# A nanobody against Methanosarcina DNA polymerase IV

The binder covered a surface of Methanosarcina DNA polymerase IV where a helix lay alongside strands, offering both nonpolar side chains and backbone hydrogen-bonding groups. The target sequence may represent a single domain.

Target: MKISGSLDILVESVHGSLLKHHFLFKTVTLIVRFEDFSTYTRSRTLPIWTSDLFVIKRTAIQLLSEFMGRRKFRFVGVGVTKFRERDERQTLITDFP

Starting nanobody: QVQLVESGGGLAQAGGSLRLSCAASGRTDSIIMMAWFRQPPGKEREFVAAGDWNRDTTYYADSVKGRFTISRDNAKNTVYLQMNSLKPEDTAVYYCAAVVREPSPFFFSLGYWGQGTQVTVSS

Predicted starting complex, target first:
């Protein structure tokens, strides 16, 4: 499927907004709508707080994979939720198992 | 609540040029990127170019890089695609699309498309 350019520009938009507002997120949400009007929402909550562009993209691709097939997309939306403010005191190594 | 209207398609010779326009109306303040896609005969719609309203950044598919240029006129909410050095392989219906910010602060969607304009490049 040739939707990768569409997903890339959406993910860039989400990431740009995150950087402007200095938030971390934990959940990625994907909404797809097919030409037959069916609409689906999928979300994934990550094990860490992050603002990383590639994490958004990888997660959105994983969520989209369920819908890959012959049906054409009418609408694709990507967003993030579950926020906290970025803390410059990075999580110390002792905070991980 | 965003309407997009393409214009400027037509017939061109190989090596020639065309300029497409996409005029946006409605809730244009929600638009953060404008993009061009194309659908060649018998093929799936594919990405061509995009312009980011906020970062003044452009993106191009490899197949058009160096030949096509996306530009905008913010005063008119219009995006252009200058297509130079046209090839028969550029024959397609060209669609304008908008990435919009949804009411949720970090949610963006690609669901607003124009009706398309035909570009035909003869050898």
């Amino acid at each position: 499927m040739k939707i990768s350019g569409s997903l890339d520009i959406l993910v860039e938009s989400v990431h740009g907004s995150l950087l402007k507002h200095h938030f971390l997120f934990k959940t990625v949400t994907l909404i797809v709508r097919f030409e037959d009007f069916s609409t689906y929402t999928r979300s994934r909550t990550l094990p860490i707080w992050t603002s990383d562009l590639f994490v958004i993209k990888r997660t959105a691709i994983q969520l989209l994979s369920e819908f890959m097939g012959r049906r054409k997309f009418r609408f694709v939306g990507v967003g993030v939720t579950k926020f906290r403010e970025r803390d410059e005191r990075q999580t110390l190594i002792t905070d991980f198992p | 609540q965003v309407q997009l209207v393409e214009s400027g398609g037509g017939l061109a010779q190989a090596g020639g040029s065309l300029r497409l326009s996409c005029a946006a109306s409605g809730r244009t303040d929600s638009i953060i990127m404008m993009a061009w896609f194309r659908q060649p005969p018998g093929k799936e719609r594919e990405f061509v170019a995009a312009g980011d309203w906020n970062r003044d950044t452009t993106y191009y598919a490899d197949s058009v890089k160096g030949r096509f240029t996306i530009s905008r006129d913010n005063a008119k909410n219009t995006v252009y695609l200058q297509m130079n050095s046209l090839k028969p392989e550029d024959t397609a219906v060209y669609y304008c699309a908008a990435v919009v910010r949804e009411p949720s602060p970090f949610f963006f969607s690609l669901g607003y498309w124009g009706q398309g304009t035909q570009v035909t490049v003869s050898s």

All structures and binding outcomes here were computed, not measured. Numbering runs sequentially along each chain, not by an antibody scheme. Each candidate made one or more replacements in the parent sequence, meaning the best binder so far.

## 1. F106S

Binder Phe106, in CDR3, lay against target Ser17, Leu18, His21, Phe23, Val80 and Phe83, with a backbone hydrogen bond to Val80. With F106S, the binder was predicted to grip more loosely than the parent. No reliable pose emerged, but serine probably left this largely nonpolar pocket underfilled.

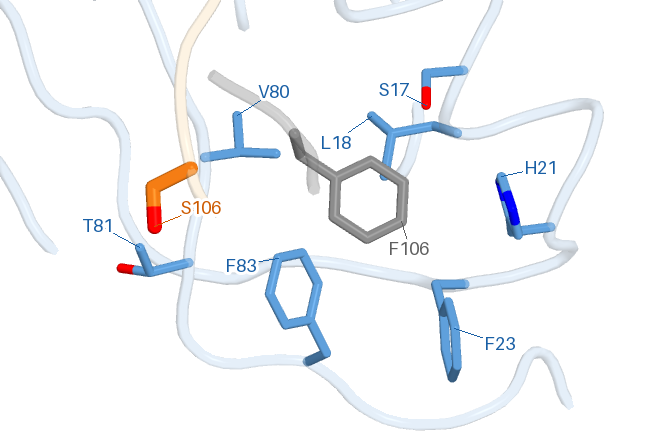
F106S overlaid on the parent's pose near target Leu18, His21 and Phe83, with the old side chain gray, the new one orange and target residues blue. Only one of the repeated predictions is pictured each time, with dashes for its possible hydrogen bonds; the discussion ignores those that don't recur across predictions.

## 2. F108W

Binder Phe108, in CDR3, touched Ser13, Val14 and Ser17 on the target helix and hydrogen-bonded to Val78, backbone to backbone. With F108W in the sequence, predicted affinity was far lower. The pose was uncertain; the larger ring may not have fitted between helix and strand.

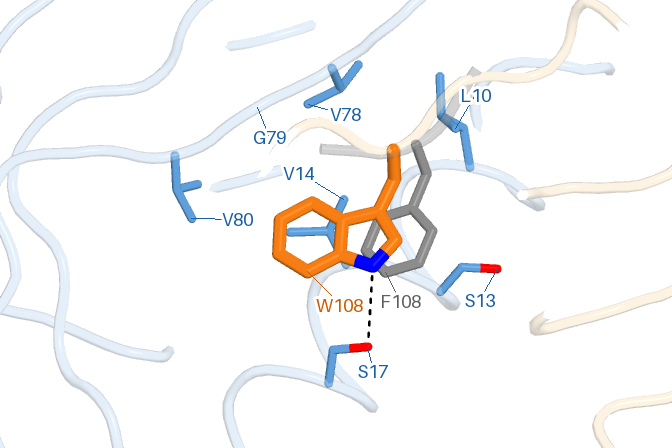
F108W near target Ser13, Val14, Ser17 and Val78.

## 3. F108V

F108V exchanged that same ring, which rested on the target helix, for a small branched side chain. The computed verdict was that binding worsened. Without a dependable pose, awkward branching near the backbone was only a possible explanation.

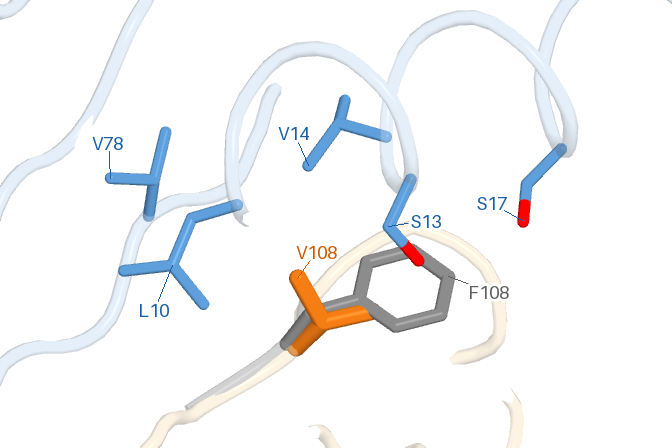
F108V near target Leu10, Val14 and Val78.

## 4. V99I

Binder Val99, in CDR3, contacted target Ile9 and Leu10. The V99I variant was predicted to be a weaker binder than the parent. It could not be placed confidently, though the extra carbon may have crowded a snug contact.

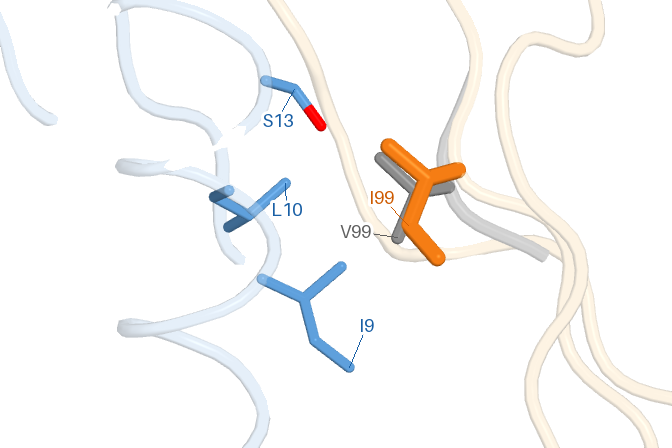
V99I near target Ile9, Leu10 and Ser13.

## 5. L110S

Binder Leu110, in CDR3, rested on target Ser6 and Leu10 and formed a backbone hydrogen bond with Val76. The model estimated that L110S diminished binding. The pose was unresolved, but serine plausibly gave too little nonpolar cover to this stretch of helix.

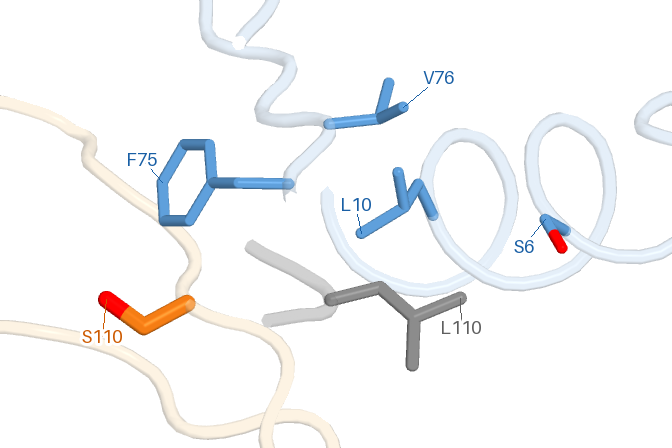
L110S overlaid on the parent's pose near target Ser6, Leu10 and Val76.

## 6. S109I

Binder Ser109, in CDR3, lay against target Phe75. In the prediction, S109I was a setback. Isoleucine still touched Phe75 and found no new partner, so the contacts did not explain the loss.

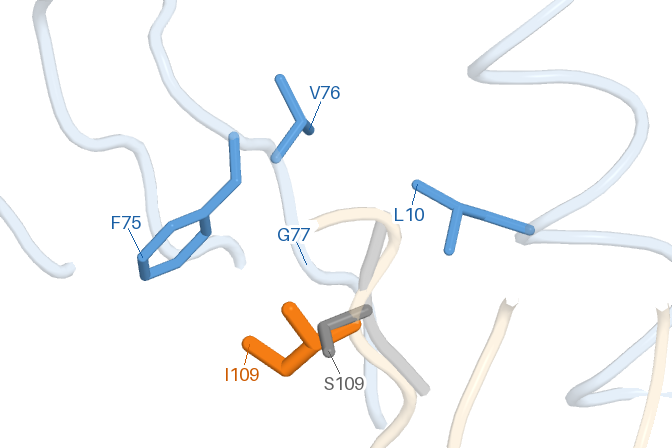
S109I near target Phe75, Val76 and Gly77.

## 7. E102Y

Binder Glu102, in CDR3, only grazed target Phe75. Once E102Y was made, the binder was predicted to grip more tightly, and this candidate became the parent.

Tyr102 had no consistent target contact in this model. Elsewhere, binder Pro105 gained a backbone hydrogen bond to target Ser17, while binder Ile32 and Leu110 loosened from target Ser13 and Leu10, respectively. The benefit may have come from reshaping the loop or removing a charge near a nonpolar surface.

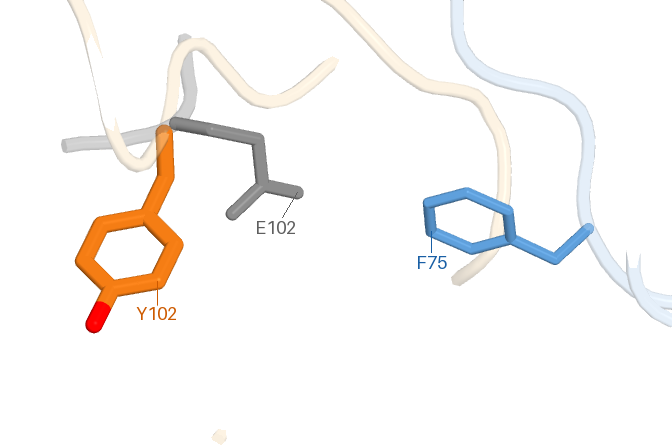
E102Y near target Phe75.

## 8. F108A

F108A removed the binder ring that touched target Ser13, Val14 and Ser17. Predicted affinity was essentially unchanged, and the parent was kept.

Ala108 touched target Leu10 and preserved the backbone bond to Val78. Binder Tyr102, Pro103 and Phe107 picked up target Phe75, Ile31 and Thr29, respectively, although contacts with target Val80 and Gly77 were lost elsewhere. This repacking may have compensated for the ring. Position 108 thus seemed not to require bulk, though valine had been tested in a different parent.

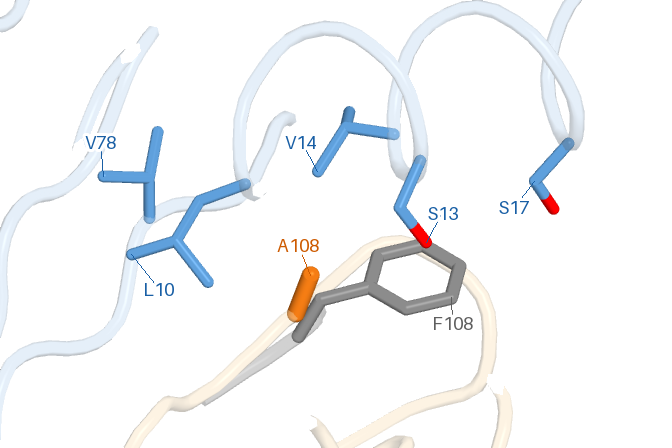
F108A near target Leu10, Ser13, Val14 and Val78.

## 9. P105S/L110V

In CDR3, the backbone of binder Pro105 bonded to target Ser17, while Leu110 touched target Ser6 and bonded to Val76. The computed verdict on P105S/L110V was that binding worsened sharply.

Ser105 had no stable contact, and Val110 lay against target Phe75 and Gly77 without the Val76 bond. Binder Trp113 now touched target Ser6. The loop may have slipped along the strand, but neither replacement could be blamed alone.

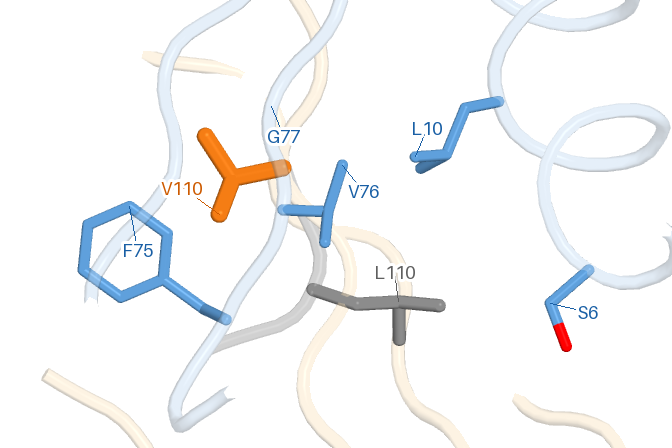
L110V, from P105S/L110V, near target Ser6, Phe75, Val76 and Gly77.

## 10. P105A/S109T

Binder Pro105 bonded to target Ser17, and binder Ser109 touched target Phe75. The P105A/S109T variant was predicted to bind more weakly than the parent.

Ala105 kept the bond, Thr109 moved to target Gly77, and binder Phe107 and Leu110 gained target Thr29 and Leu10, respectively. Losing proline's rigidity or adding a branch at 109 could have outweighed these gains.

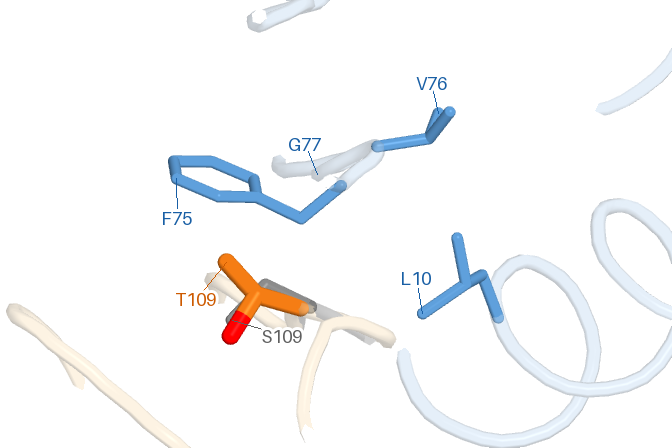
S109T, from P105A/S109T, near target Phe75 and Gly77.

## 11. I32Y

Binder Ile32, in CDR1, now only brushed target Ser13. The model estimated that I32Y boosted binding, and it was carried forward.

Tyr32 settled against Ser13, although binder Glu44 lost contact with target Lys2. The longer aromatic side chain probably spanned a gap to the helix that isoleucine could not.

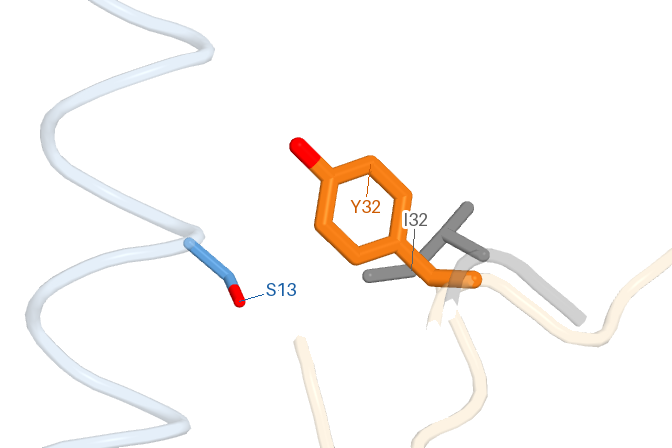
I32Y near target Ser13.

## 12. F106E/L110T

Binder Phe106 filled the pocket around target Leu18 and Phe83, and binder Leu110 touched target Ser6. F106E/L110T was a major predicted setback. No trustworthy pose was found. Burying a charge at 106 and adding polarity at 110 could both have been costly.

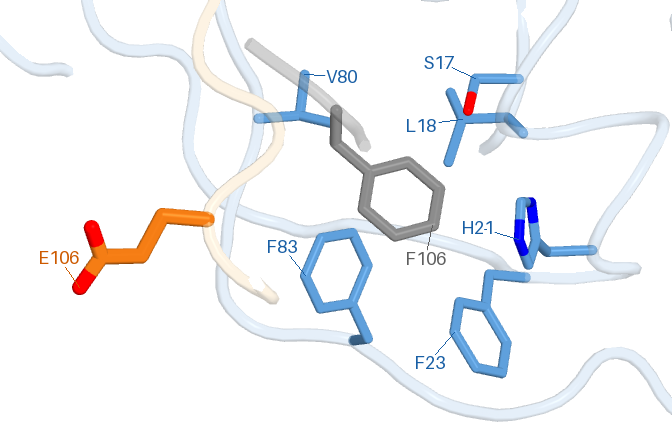
F106E, from F106E/L110T, overlaid on the parent's pose near target Leu18, His21 and Phe83.

## 13. F106Y/L110S

F106Y/L110S altered the same binder residues, one in the target's Leu18 pocket and the other beside its Ser6. The binder was predicted to grip far more loosely.

Tyr106 kept most pocket contacts and hydrogen-bonded to target His21, Ser110 touched target Leu10, and both backbone bonds survived. However, framework Arg45 lost target Met1 and Lys2, and framework Phe47 lost target Ile9. L110S had already been unfavorable alone, so tyrosine's own effect remained unclear.

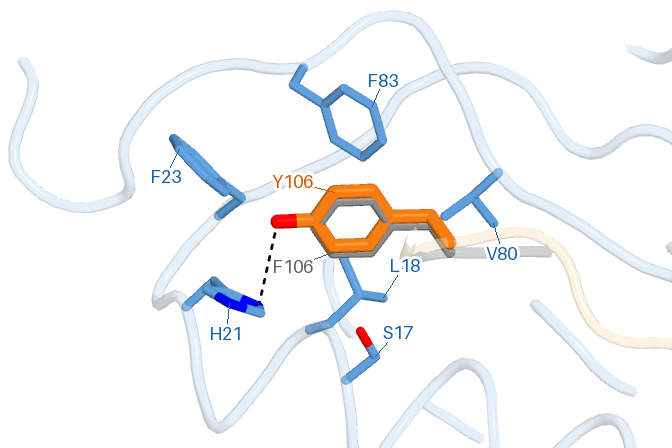
F106Y, from F106Y/L110S, near target Leu18, His21 and Phe83.

## 14. S104L/F107H

In CDR3, binder Ser104 had no regular partner, while Phe107 covered target Ile31, Gly77, Val78 and Gly79. With S104L/F107H, predicted affinity was higher, and both replacements entered the parent.

Leu104 made no lasting contact, and His107 touched only target Gly79. On the target helix, binder Tyr32 gained a hydrogen bond to the Ser17 backbone, Met33 reached Ser13 and Phe37 reached Gly5. Binder Arg45 lost target Met1 and Lys2, and Pro105 lost its bond. The binder may have seated better on the helix, but credit could not be divided between the replacements.

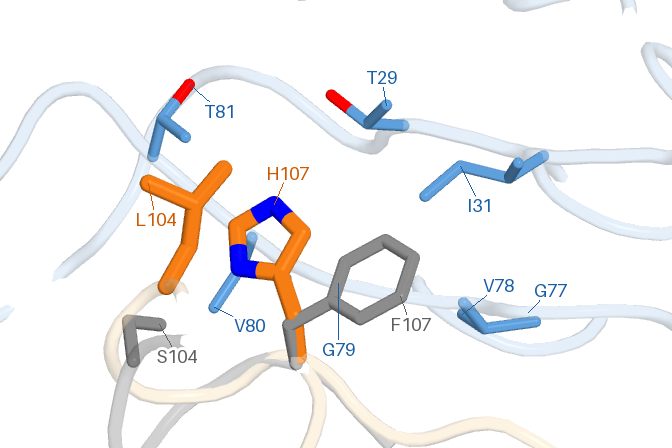
S104L/F107H near target Ile31, Gly77, Val78 and Gly79.

## 15. Y59W/F106T

Binder Tyr59, in CDR2, touched target Ile3 and Glu12 and hydrogen-bonded to Glu12, while Phe106 occupied its pocket. The computed verdict on Y59W/F106T was much worse binding.

The pose shifted, Trp59 lost steady contact, and Thr106 only touched target Phe83 and bonded to the Val80 backbone. Binder Arg55 lost its salt bridge to target Glu12, Tyr32 its Ser17 bond and Met33 its Ser13 contact. Two anchors were probably weakened together.

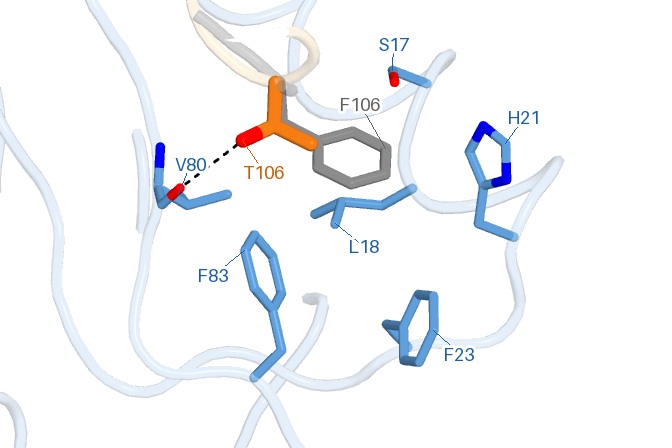
F106T, from Y59W/F106T, near target Leu18, Val80 and Phe83.

## 16. Y59W/F108Y

Binder Tyr59 bonded to target Glu12, and Phe108 lay along the target helix. The Y59W/F108Y variant was predicted to be a weaker binder.

Tyr108 kept phenylalanine's contacts and added a hydrogen bond to target Ser17, while binder Phe106 regained target Val80. Trp59 again disengaged, and binder Arg55 lost its salt bridge. That recurring loss suggested tryptophan was responsible, though neither replacement was tested alone.

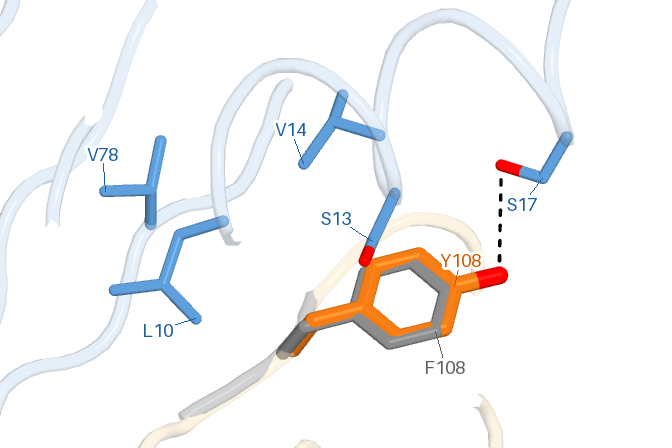
F108Y, from Y59W/F108Y, near target Ser13, Val14 and Ser17.

## 17. Y59M

Y59M removed the binder ring and hydroxyl that engaged target Ile3 and Glu12. The model estimated that it diminished binding.

Met59 touched Glu12 without a hydrogen bond and missed Ile3, while binder Met33 lost target Ser13. Tyrosine's combination of packing and hydrogen bonding probably mattered here.

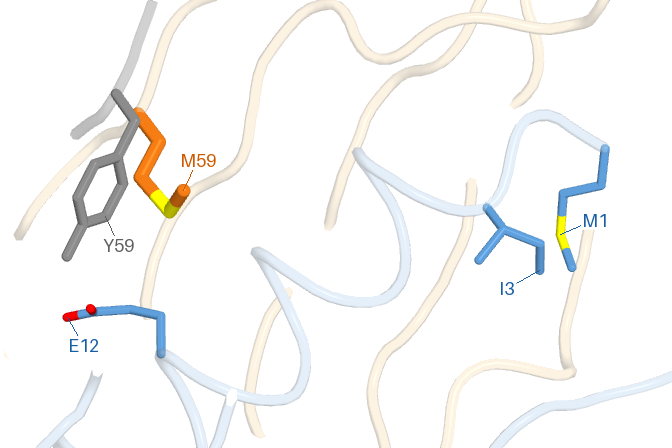
Y59M near target Ile3 and Glu12.

## 18. N54S

Binder Asn54, in CDR2, had no persistent target contact. N54S was a neutral change in the prediction and was not kept. Ser54 only skimmed target Lys20, consistent with a position on the rim of the interface.

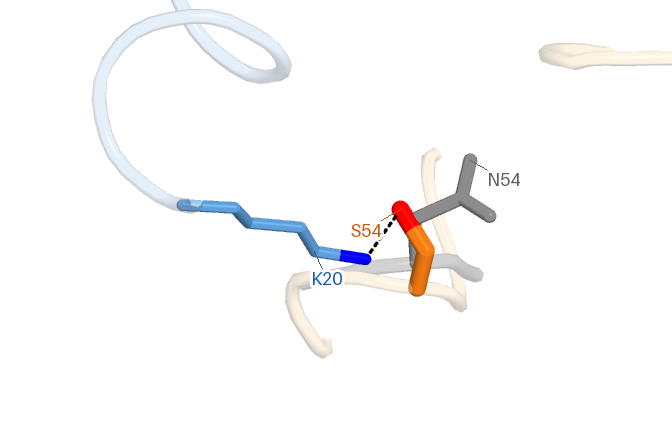
N54S near target Lys20.

## 19. L110V

Binder Leu110 touched target Ser6 and Leu10 and bonded to Val76. With L110V, the binder was predicted to grip about as tightly, and the parent stayed.

Val110 touched target Ile9 and Leu10 and kept the bond, although binder Phe47 lost Ile9. A smaller nonpolar residue apparently sufficed. This pointed to P105S, or the combination, in candidate 9, although the parents differed.

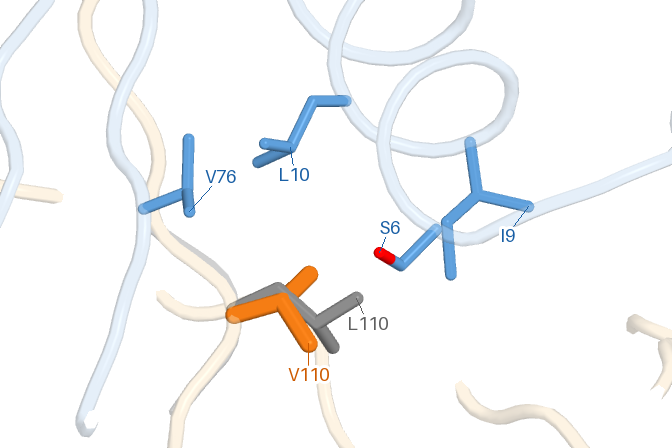
L110V near target Ser6, Ile9, Leu10 and Val76.

## What the predictions favored

The best design was candidate 14, carrying I32Y/E102Y/S104L/F107H. It was predicted to bind far better than the start, with a confidently modelled interface.

Final nanobody: QVQLVESGGGLAQAGGSLRLSCAASGRTDSIYMMAWFRQPPGKEREFVAAGDWNRDTTYYADSVKGRFTISRDNAKNTVYLQMNSLKPEDTAVYYCAAVVRYPLPFHFSLGYWGQGTQVTVSS

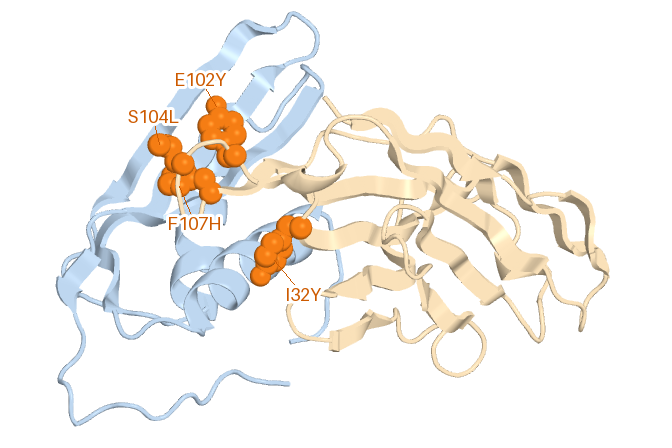
The final complex, with the target pale blue, the binder pale orange and side chains that differ from the start as orange spheres.

The predictions favored a CDR3 whose backbone at 106, 108 and 110 paired with target Val80, Val78 and Val76. Binder position 106 did best with phenylalanine, against target Leu18, His21 and Phe83. Position 108 accepted phenylalanine or alanine, and 110 accepted leucine or valine. Serine was preferred at 109 and valine at 99. Tyrosine helped at 102, and in the final model it lay against target Ile31 and Phe75. His107 and Leu104 were supported only as a pair.

Along the target helix, the models favored binder Tyr32 against Ser13 and Ser17, and binder Tyr59 bonded to Glu12. Binder Arg55 added a salt bridge to Glu12, while Met33, Phe37 and Phe47 covered target Ile9.

The predictions argued against small or charged residues at 106, tryptophan or valine at 108, branched residues at 109, polar residues at 110, and giving up Tyr59 or Pro105, although several of these warnings rested on paired replacements.